# Mutating a nanobody against a Mov34/MPN/PAD-1 family protein

The target is a Mov34/MPN/PAD-1 family protein from Sphingomonadaceae.

Target sequence: MAVILSSCIKAELLDWASKAGTEEVCGLLLGQGNEVEQAVLTQNVAESRTRHFEIDPKALLAANKASRSGGPQIVGYFHSHPDPVEPVPSDMDIASAANDGRYWLIIGCGEVKAWLPRPDGDGKIEAFEPVAIIEG

Starting nanobody, numbered sequentially rather than by an antibody scheme: EVQLVESGGGVVQPGGSLRLSCVASRITLRLRQMAWYRQTPGNQRDWLATINIFGFASYADSVKGRFTVSRDNAKNTVYLQMNSLRPEDTALYYCRDFTSGYWGQGTLVTVSS

This is the structural model for those sequences.
């Protein structure tokens, strides 16, 4: 199981994360199947942006509408963990995840790692499984 | 060939304001994620602000609350409104189209008493 991510997009994610100070950046991954074609930066609207992220609901709504109208598909999400937090899903990440089959890219400590939500028997997200990144 | 031309730079006193423009040719900005960066001598270009394909803006911590990015699709132009300027904002300012990866030539901003 792998996600395809160009070195250009990886560099964009790292750059945004490094310039956000102590706050988490977040956004959408657009493309097809397992291939990321564009990372779209969105506003983090969480109450505590230093410890949490929330993708602006207006951006998410617009992306879902575009997808239904034949536009680019949402293949995943990204967010950052400000230093020194590792790019590993937090308990809050797990609690926030939907069973939508979409990839999560997490940026932290100068790295980008990919994850896929794993549902339990009731469909609630129990954990994230690591996903290999192939530079395309 | 994508062409991005920045303008609006100049000399301003601390606390002042400037509005930078980035006019695009050979592309339509409506559906593009566009950003502003700046560069001081000897350093890499620093990301400042992005306006995404849906028209929503995001900002680097260093400029949040002082700078505003916007887009006028009819003029195929992206703007950076810079308020409360400080000497450390002195830099060469570039716009970038994320789809092509192309950069403009830059416009110089000097904040000096």
């Amino acid at each position: 199981m792998a996600v395809i991510l160009s070195s250009c997009i990886k560099a964009e994610l790292l750059d945004w994360a490094s310039k956000a100070g102590t706050e988490e950046v977040c956004g959408l991954l657009l493309g097809q199947g397992n291939e990321v074609e564009q990372a779209v930066l969105t506003q983090n609207v969480a109450e505590s942006r230093t410890r949490h992220f929330e993708i602006d609901p207006k951006a998410l709504l617009a992306a879902n509408k575009a997808s239904r109208s034949g536009g680019p598909q949402i293949v995943g999400y990204f967010h950052s963990h400000p230093d020194p937090v590792e790019p590993v899903p937090s308990d809050m990440d797990i609690a926030s995840a939907a069973n939508d089959g979409r990839y999560w890219l997490i940026i932290g400590c100068g790295e980008v790692k990919a994850w896929l939500p794993r549902p339990d028997g009731d469909g609630k997200i129990e954990a994230f499984e690591p996903v290999a990144i192939i530079e395309g | 060939e994508v062409q991005l031309v920045e303008s609006g730079g100049g000399v301003v006193q601390p606390g002042g304001s400037l509005r930078l423009s980035c006019v695009a040719s050979r592309i339509t900005l409506r559906l593009r994620q566009m950003a502003w960066y700046r560069q001081t001598p000897g350093n890499q270009r620093d990301w400042l602000a992005t306006i995404n394909i849906f028209g929503f803006a995001s900002y680097a911590d260093s400029v949040k609350g002082r700078f505003t990015v916007s887009r006028d699709n009819a003029k195929n132009t992206v703007y950076l409104q810079m308020n409360s300027l400080r000497p450390e904002d002195t830099a060469l300012y570039y716009c970038r189209d994320f789809t092509s990866g192309y950069w403009g030539q830059g416009t110089l901003v000097t904040v000096s008493s």

All structures here, and all gains, losses and ties in binding, are computed rather than measured.

## F56->S and A57->S

In the binder's CDR2, F56 rests against target K58 and A59, while its neighbour A57 only grazes target Q43. With both changed to serine, predicted association is favored over the starting design, and this variant becomes the baseline.

S56 lightly contacts target Q43 and D56, S57 makes a backbone hydrogen bond to Q43, and binder F54 now reaches target L28. Shedding a bulky ring may let the loop settle better, though either mutation could be responsible.

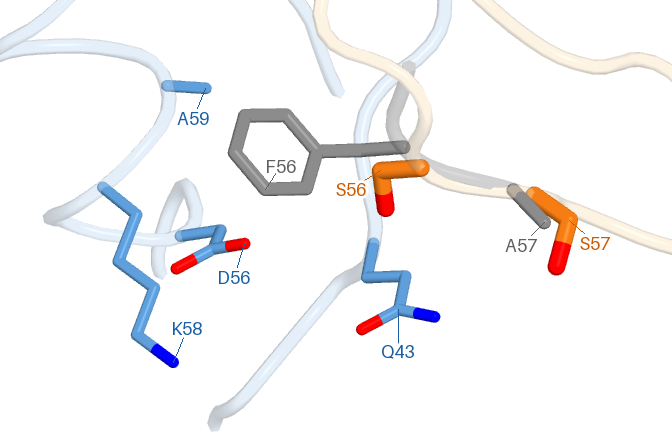
F56->S and A57->S beside target Q43, D56, K58 and A59, with old side chains gray, new ones orange and target residues blue. Each close-up shows one of several predicted models, with close polar atoms joined by dashes; only those that persist from model to model count as bonds in the text.

## R96->K

R96, in the binder's CDR3, forms a salt bridge with target E12. The predicted affinity conferred by lysine here exceeds that of the baseline, so K96 is kept.

Lysine makes the same salt bridge with a more compact charged group. The contacts alone do not explain the gain.

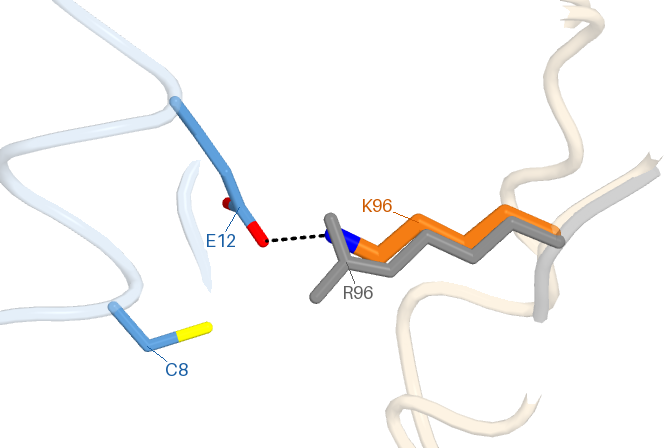
R96->K near target C8 and E12.

## N52->D

Binder N52 lies against target V40 and hydrogen bonds to the backbone of target L41. Aspartate at this CDR2 position is predicted to strongly disfavor binding, and the baseline stands.

No reliable bound arrangement emerges. Aspartate has nearly the shape of asparagine, but its side chain is charged and cannot donate a hydrogen bond, which probably makes it a poor partner for this stretch of backbone.

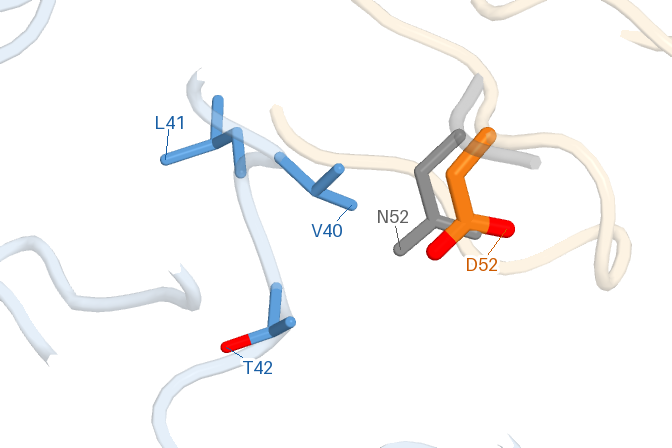
N52->D laid onto the baseline pose, with target V40, L41 and T42.

## S56->Y and F98->E

Binder S56, which contacts target Q43 in the current baseline, becomes tyrosine. Binder F98, which leans on target E12 and W16, becomes glutamate. For this variant, modelled association is heavily disfavored relative to the baseline, and neither mutation is kept.

The binder cannot be placed with confidence. Glutamate would remove a ring from target W16 and bring negative charge near E12, while tyrosine restores bulk at binder position 56. Either could hurt.

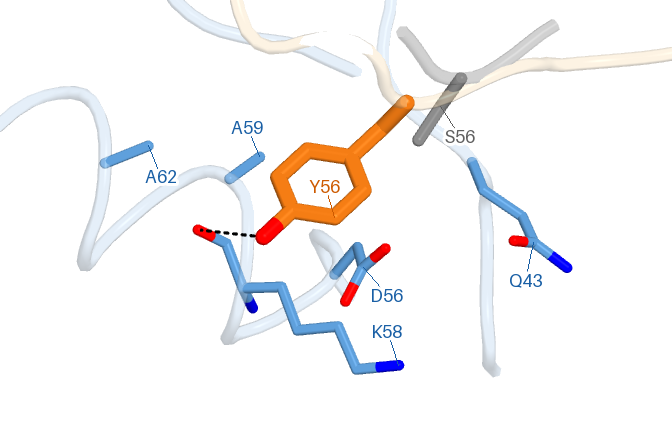
S56->Y among target Q43, D56, K58, A59 and A62.

## F54->R

Binder F54 sits in a hydrophobic patch formed by target L28, V40, A59, A62 and A63. The computed affinity with arginine here falls far behind that of the baseline, so F54 stays.

The variant has no convincing binding mode. These nonpolar side chains offer nothing to compensate a charge drawn out of water, a likely reason for the loss.

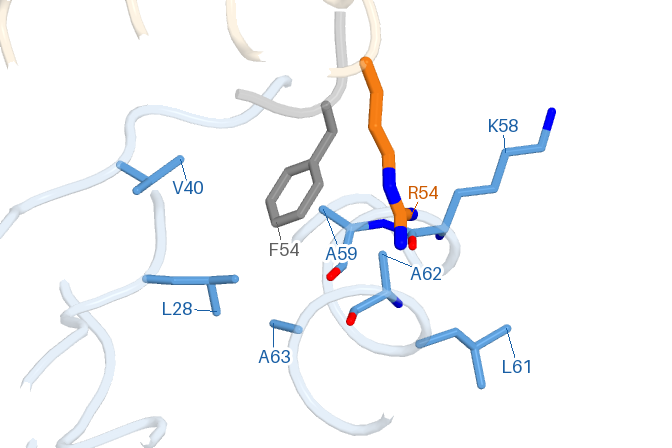
F54->R overlaid on the baseline pose, near target L28, V40, A59, A62 and A63.

## Q33->G and S56->N

In the binder's CDR1, Q33 touches target W16 and hydrogen bonds to the backbone of target A39 and L41. Binder S56 lies against target Q43. Changing them to glycine and asparagine is predicted to weaken binding greatly, and the pair is dropped.

The complex is too uncertain to read contacts from. Glycine removes the side chain that reaches the target backbone, making it the likelier cause, although N56 may contribute.

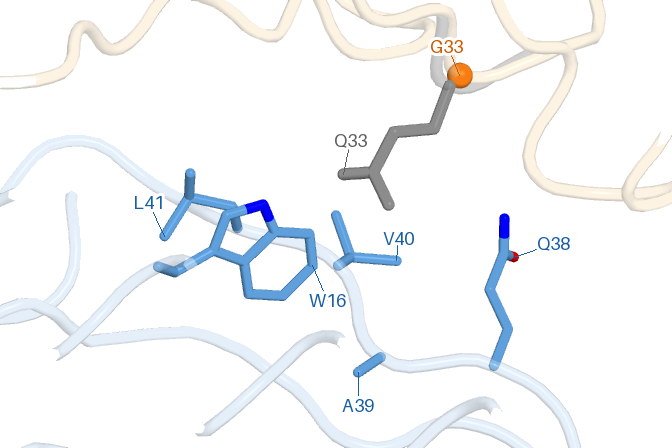
Q33->G laid onto the baseline pose, with target W16, A39, V40 and L41.

## N52->A

Binder N52, which meets target V40 and the L41 backbone, now becomes alanine. Predicted association is strongly disfavored relative to the baseline, and asparagine is retained.

Again, no dependable pose is found. Alanine is uncharged, so charge alone cannot account for both losses at this position. What alanine and aspartate both lack is the amide, suggesting that its hydrogen bond matters.

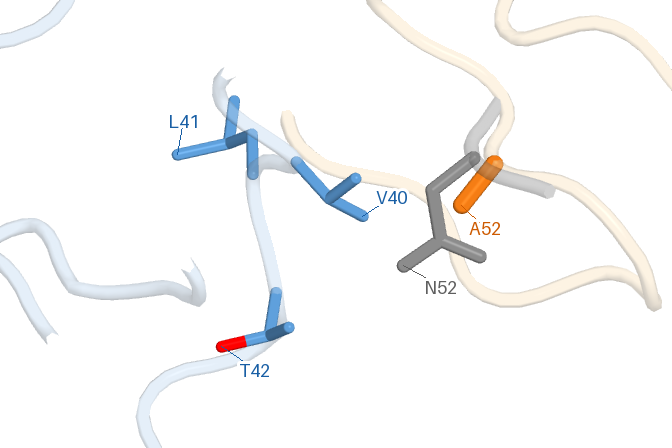
N52->A overlaid on the baseline pose, beside target V40, L41 and T42.

## S58->R and F98->V

Binder S58 touches target L41, and binder F98 covers target E12 and W16. The expected affinity conferred by arginine and valine in their places trails the baseline by a wide margin, so both are discarded.

The binder's placement is unresolved. Arginine would put a long, charged chain beside a leucine, and valine offers the tryptophan much less surface than a ring does. Their effects cannot be separated here.

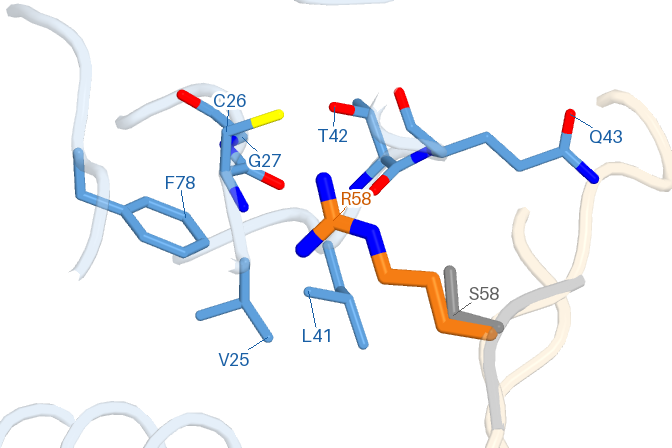
S58->R laid onto the baseline pose, near target V25, L41, T42, Q43 and F78.

## Q33->W and S58->W

Binder Q33 bonds to the target backbone at A39 and L41, and binder S58 also contacts that leucine. Tryptophan at both positions sharply disfavors predicted binding, leaving the baseline unchanged.

No trustworthy complex results. The large rings may crowd the target strand, and as in the glycine variant, the glutamine's hydrogen bonding is probably missed.

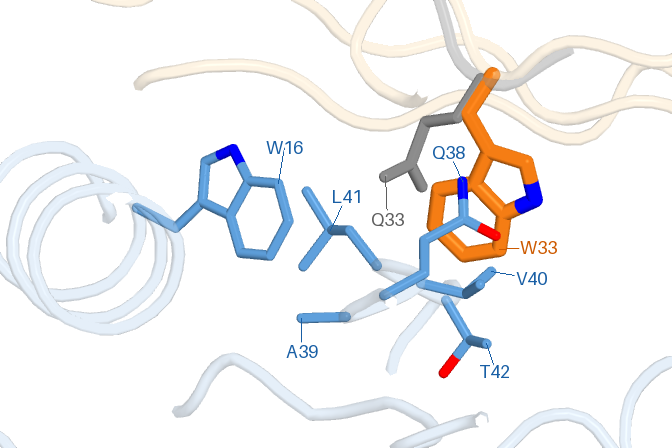
Q33->W overlaid on the baseline pose, with target W16, A39, V40 and L41.

## S58->F

Binder S58, next to target L41, now changes alone to phenylalanine. Modelled association is on par with the baseline, which keeps its serine.

The ring spreads across target L41, T42 and Q43, but binder W47, N52 and F54 lose their packing against target L41, V40 and L28, respectively. The gains and losses may cancel. Bulk as such appears tolerable at position 58.

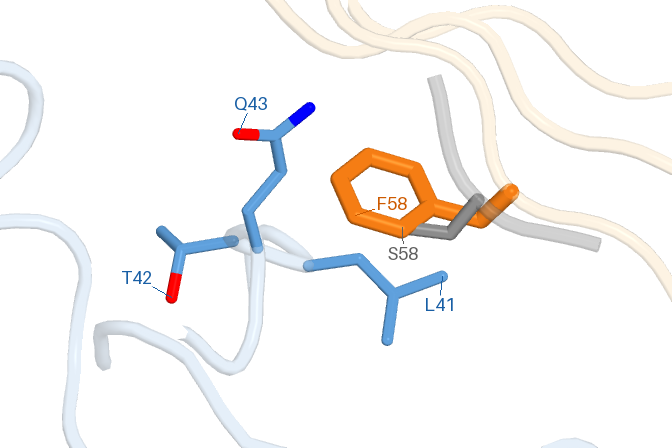
S58->F beside target L41, T42 and Q43.

## I53->V and S57->N

Binder I53 rests on target V40, and binder S57 has a backbone hydrogen bond to target Q43. With valine and asparagine substituted, predicted affinity trails that of the baseline, and neither is adopted.

N57 preserves the hydrogen bond, whereas V53 only brushes target Q38 and V40, and binder F54 loses target L28. Thinner hydrophobic packing from the shorter valine is a plausible cause, though it is not tested alone.

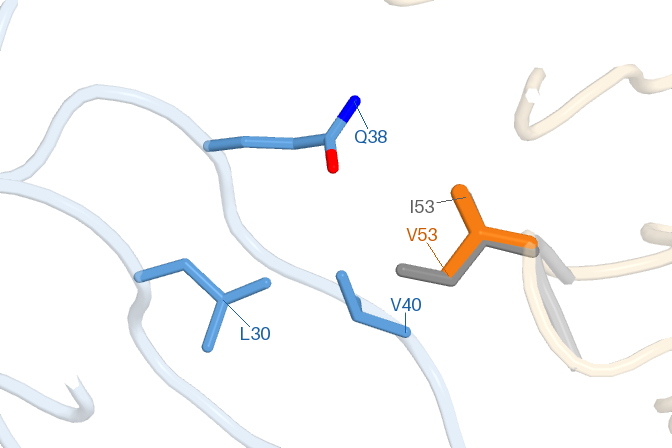
I53->V near target L30, Q38 and V40.

## F54->V and S57->H

Binder F54 occupies the nonpolar patch around target V40 and A62, while binder S57 bonds to target Q43. Valine and histidine at these CDR2 positions are computed to disfavor binding severely, so the baseline holds.

There is no credible pose to inspect. Valine is hydrophobic but probably too short to fill the patch, hinting that position 54 needs size as well as nonpolar character. Histidine may add its own penalty.

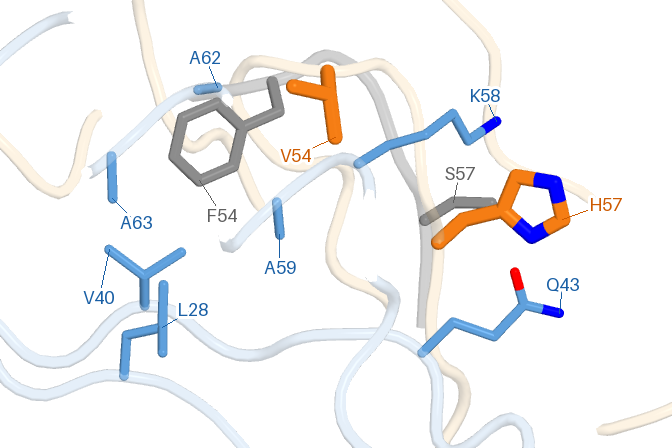
F54->V and S57->H with target L28, V40, Q43, A59, A62 and A63.

## F98->Y and T99->I

In the binder's CDR3, F98 lies against target E12 and W16, and T99 scarcely reaches target Q38. For the binder carrying tyrosine and isoleucine there, predicted association is favored over the baseline, and both mutations are carried forward.

Y98 keeps the ring contacts and adds a hydrogen bond to target W16, while I99 packs against target Q38. Binder framework residue Y37 gains a hydrogen bond to target D15. Together these seem to outweigh the loss of binder K96's salt bridge to target E12 and binder F54's contact with target L28.

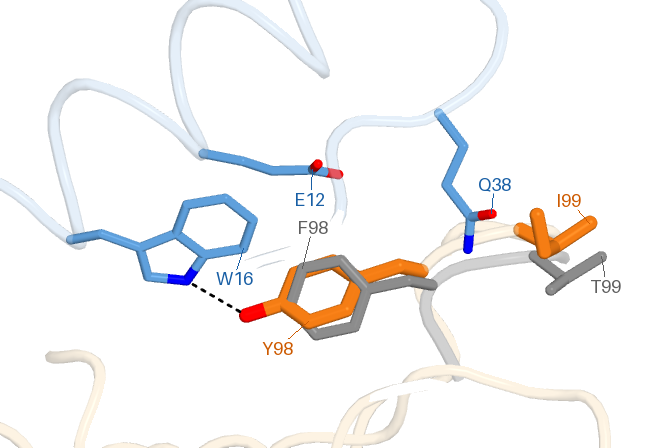
F98->Y and T99->I beside target E12, W16 and Q38.

## T50->I and S57->K

Binder T50 contacts target L41, and binder S57 makes its backbone bond to target Q43. The modelled affinity conferred by isoleucine and lysine falls far short of the baseline, and the variant is set aside.

I50 reaches target W16 as well as L41, and binder W47 gains contact with target D15. K57 loses the bond to target Q43, binder S56 trades packing on Q43 for a bond to its backbone, and binder I99 leaves target Q38. The interface seems to shift, but these mixed changes do not explain so large a drop.

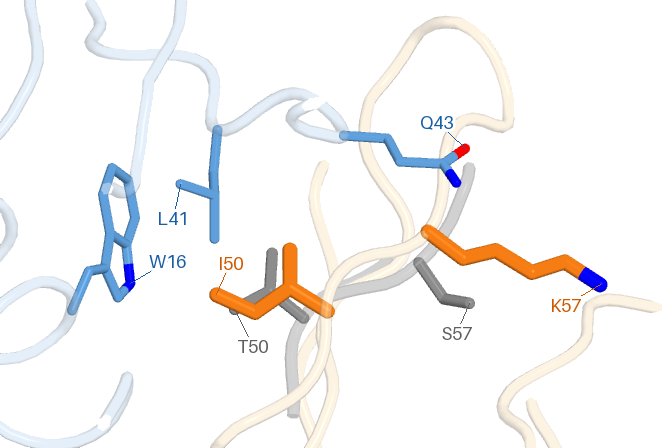
T50->I and S57->K near target W16, L41 and Q43.

## T50->D and Y98->V

Binder T50 sits against target L41, while binder Y98 contacts target E12 and hydrogen bonds to W16. Aspartate and valine in their places strongly disfavor predicted binding, and neither is kept.

No well-defined complex is obtained. Aspartate would press a charge against leucine, and valine gives up both ring and hydroxyl. Every variant lacking a ring at position 98 has fared badly, though each also carries another mutation.

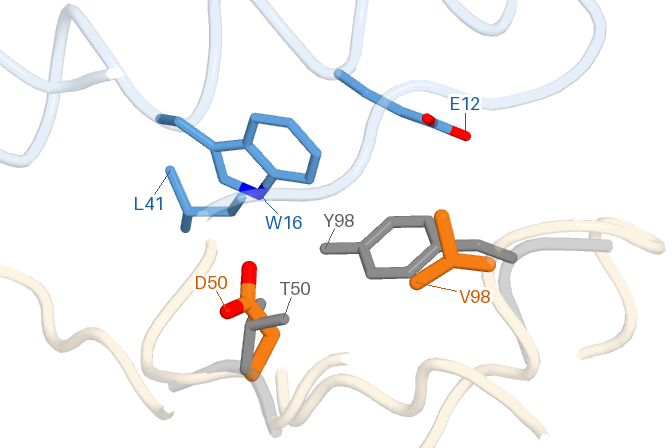
T50->D and Y98->V laid onto the baseline pose, with target E12, W16 and L41.

## K96->R and Y98->F

Binder K96 now only skims target E12, and binder Y98 both packs against and hydrogen bonds to target W16. With both returned to their starting residues, computed association is disfavored relative to the baseline, so K96 and Y98 remain.

R96 restores the salt bridge to target E12, and F98 keeps the packing without the hydrogen bond. Binder Y37 loses its bond to target D15, and binder Q33 its contact with target W16. The hydroxyl may matter, but arginine was already less favored than lysine, so either reversal could explain the decline.

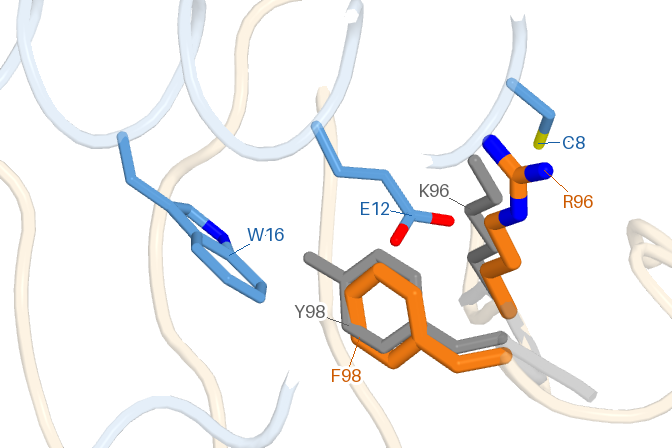
K96->R and Y98->F near target C8, E12 and W16.

## The resulting design

The best design carries F56->S, A57->S, R96->K, F98->Y and T99->I. It is predicted to bind far better than the starting nanobody, through a confidently modelled interface.

Final sequence: EVQLVESGGGVVQPGGSLRLSCVASRITLRLRQMAWYRQTPGNQRDWLATINIFGSSSYADSVKGRFTVSRDNAKNTVYLQMNSLRPEDTALYYCKDYISGYWGQGTLVTVSS

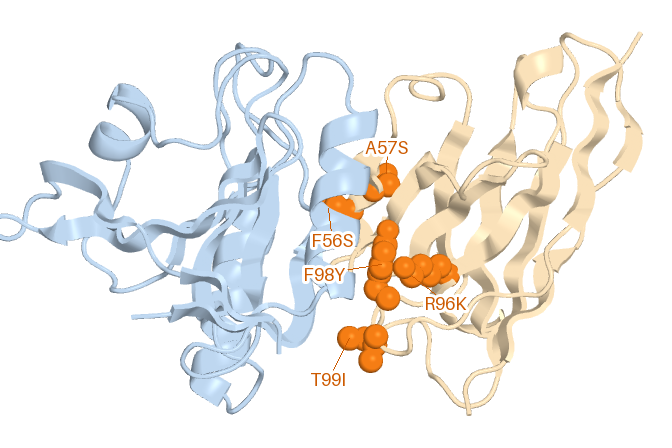
The final complex, with the target pale blue, the binder pale orange and side chains that differ from the start as orange spheres.

## What this target wants from a binder

The predictions favor amides at binder positions 33 and 52, which hydrogen bond to the backbone of the target strand from A39 to L41, with binder T50 and I53 packed alongside. They favor a large hydrophobic residue, phenylalanine, at 54 for the patch around target V40, A59, A62 and A63. Against target W16 they favor a ring at 98, best as tyrosine accompanied by I99 and K96.

Serines suit binder positions 56 and 57, while 58 accepts serine or phenylalanine. The binder's framework also contributes, untested by mutation: W47 packs against target W16, K19 and L41, and D46 and K64 form salt bridges with target K19 and E23, respectively.

The changes most clearly disfavored are replacing binder N52 and putting arginine at 54. Paired mutations also argue against replacing Q33 or T50, shortening I53 or F54, and removing the ring at 98. Extra contacts alone do not ensure better predicted binding, since they can come at the expense of existing ones.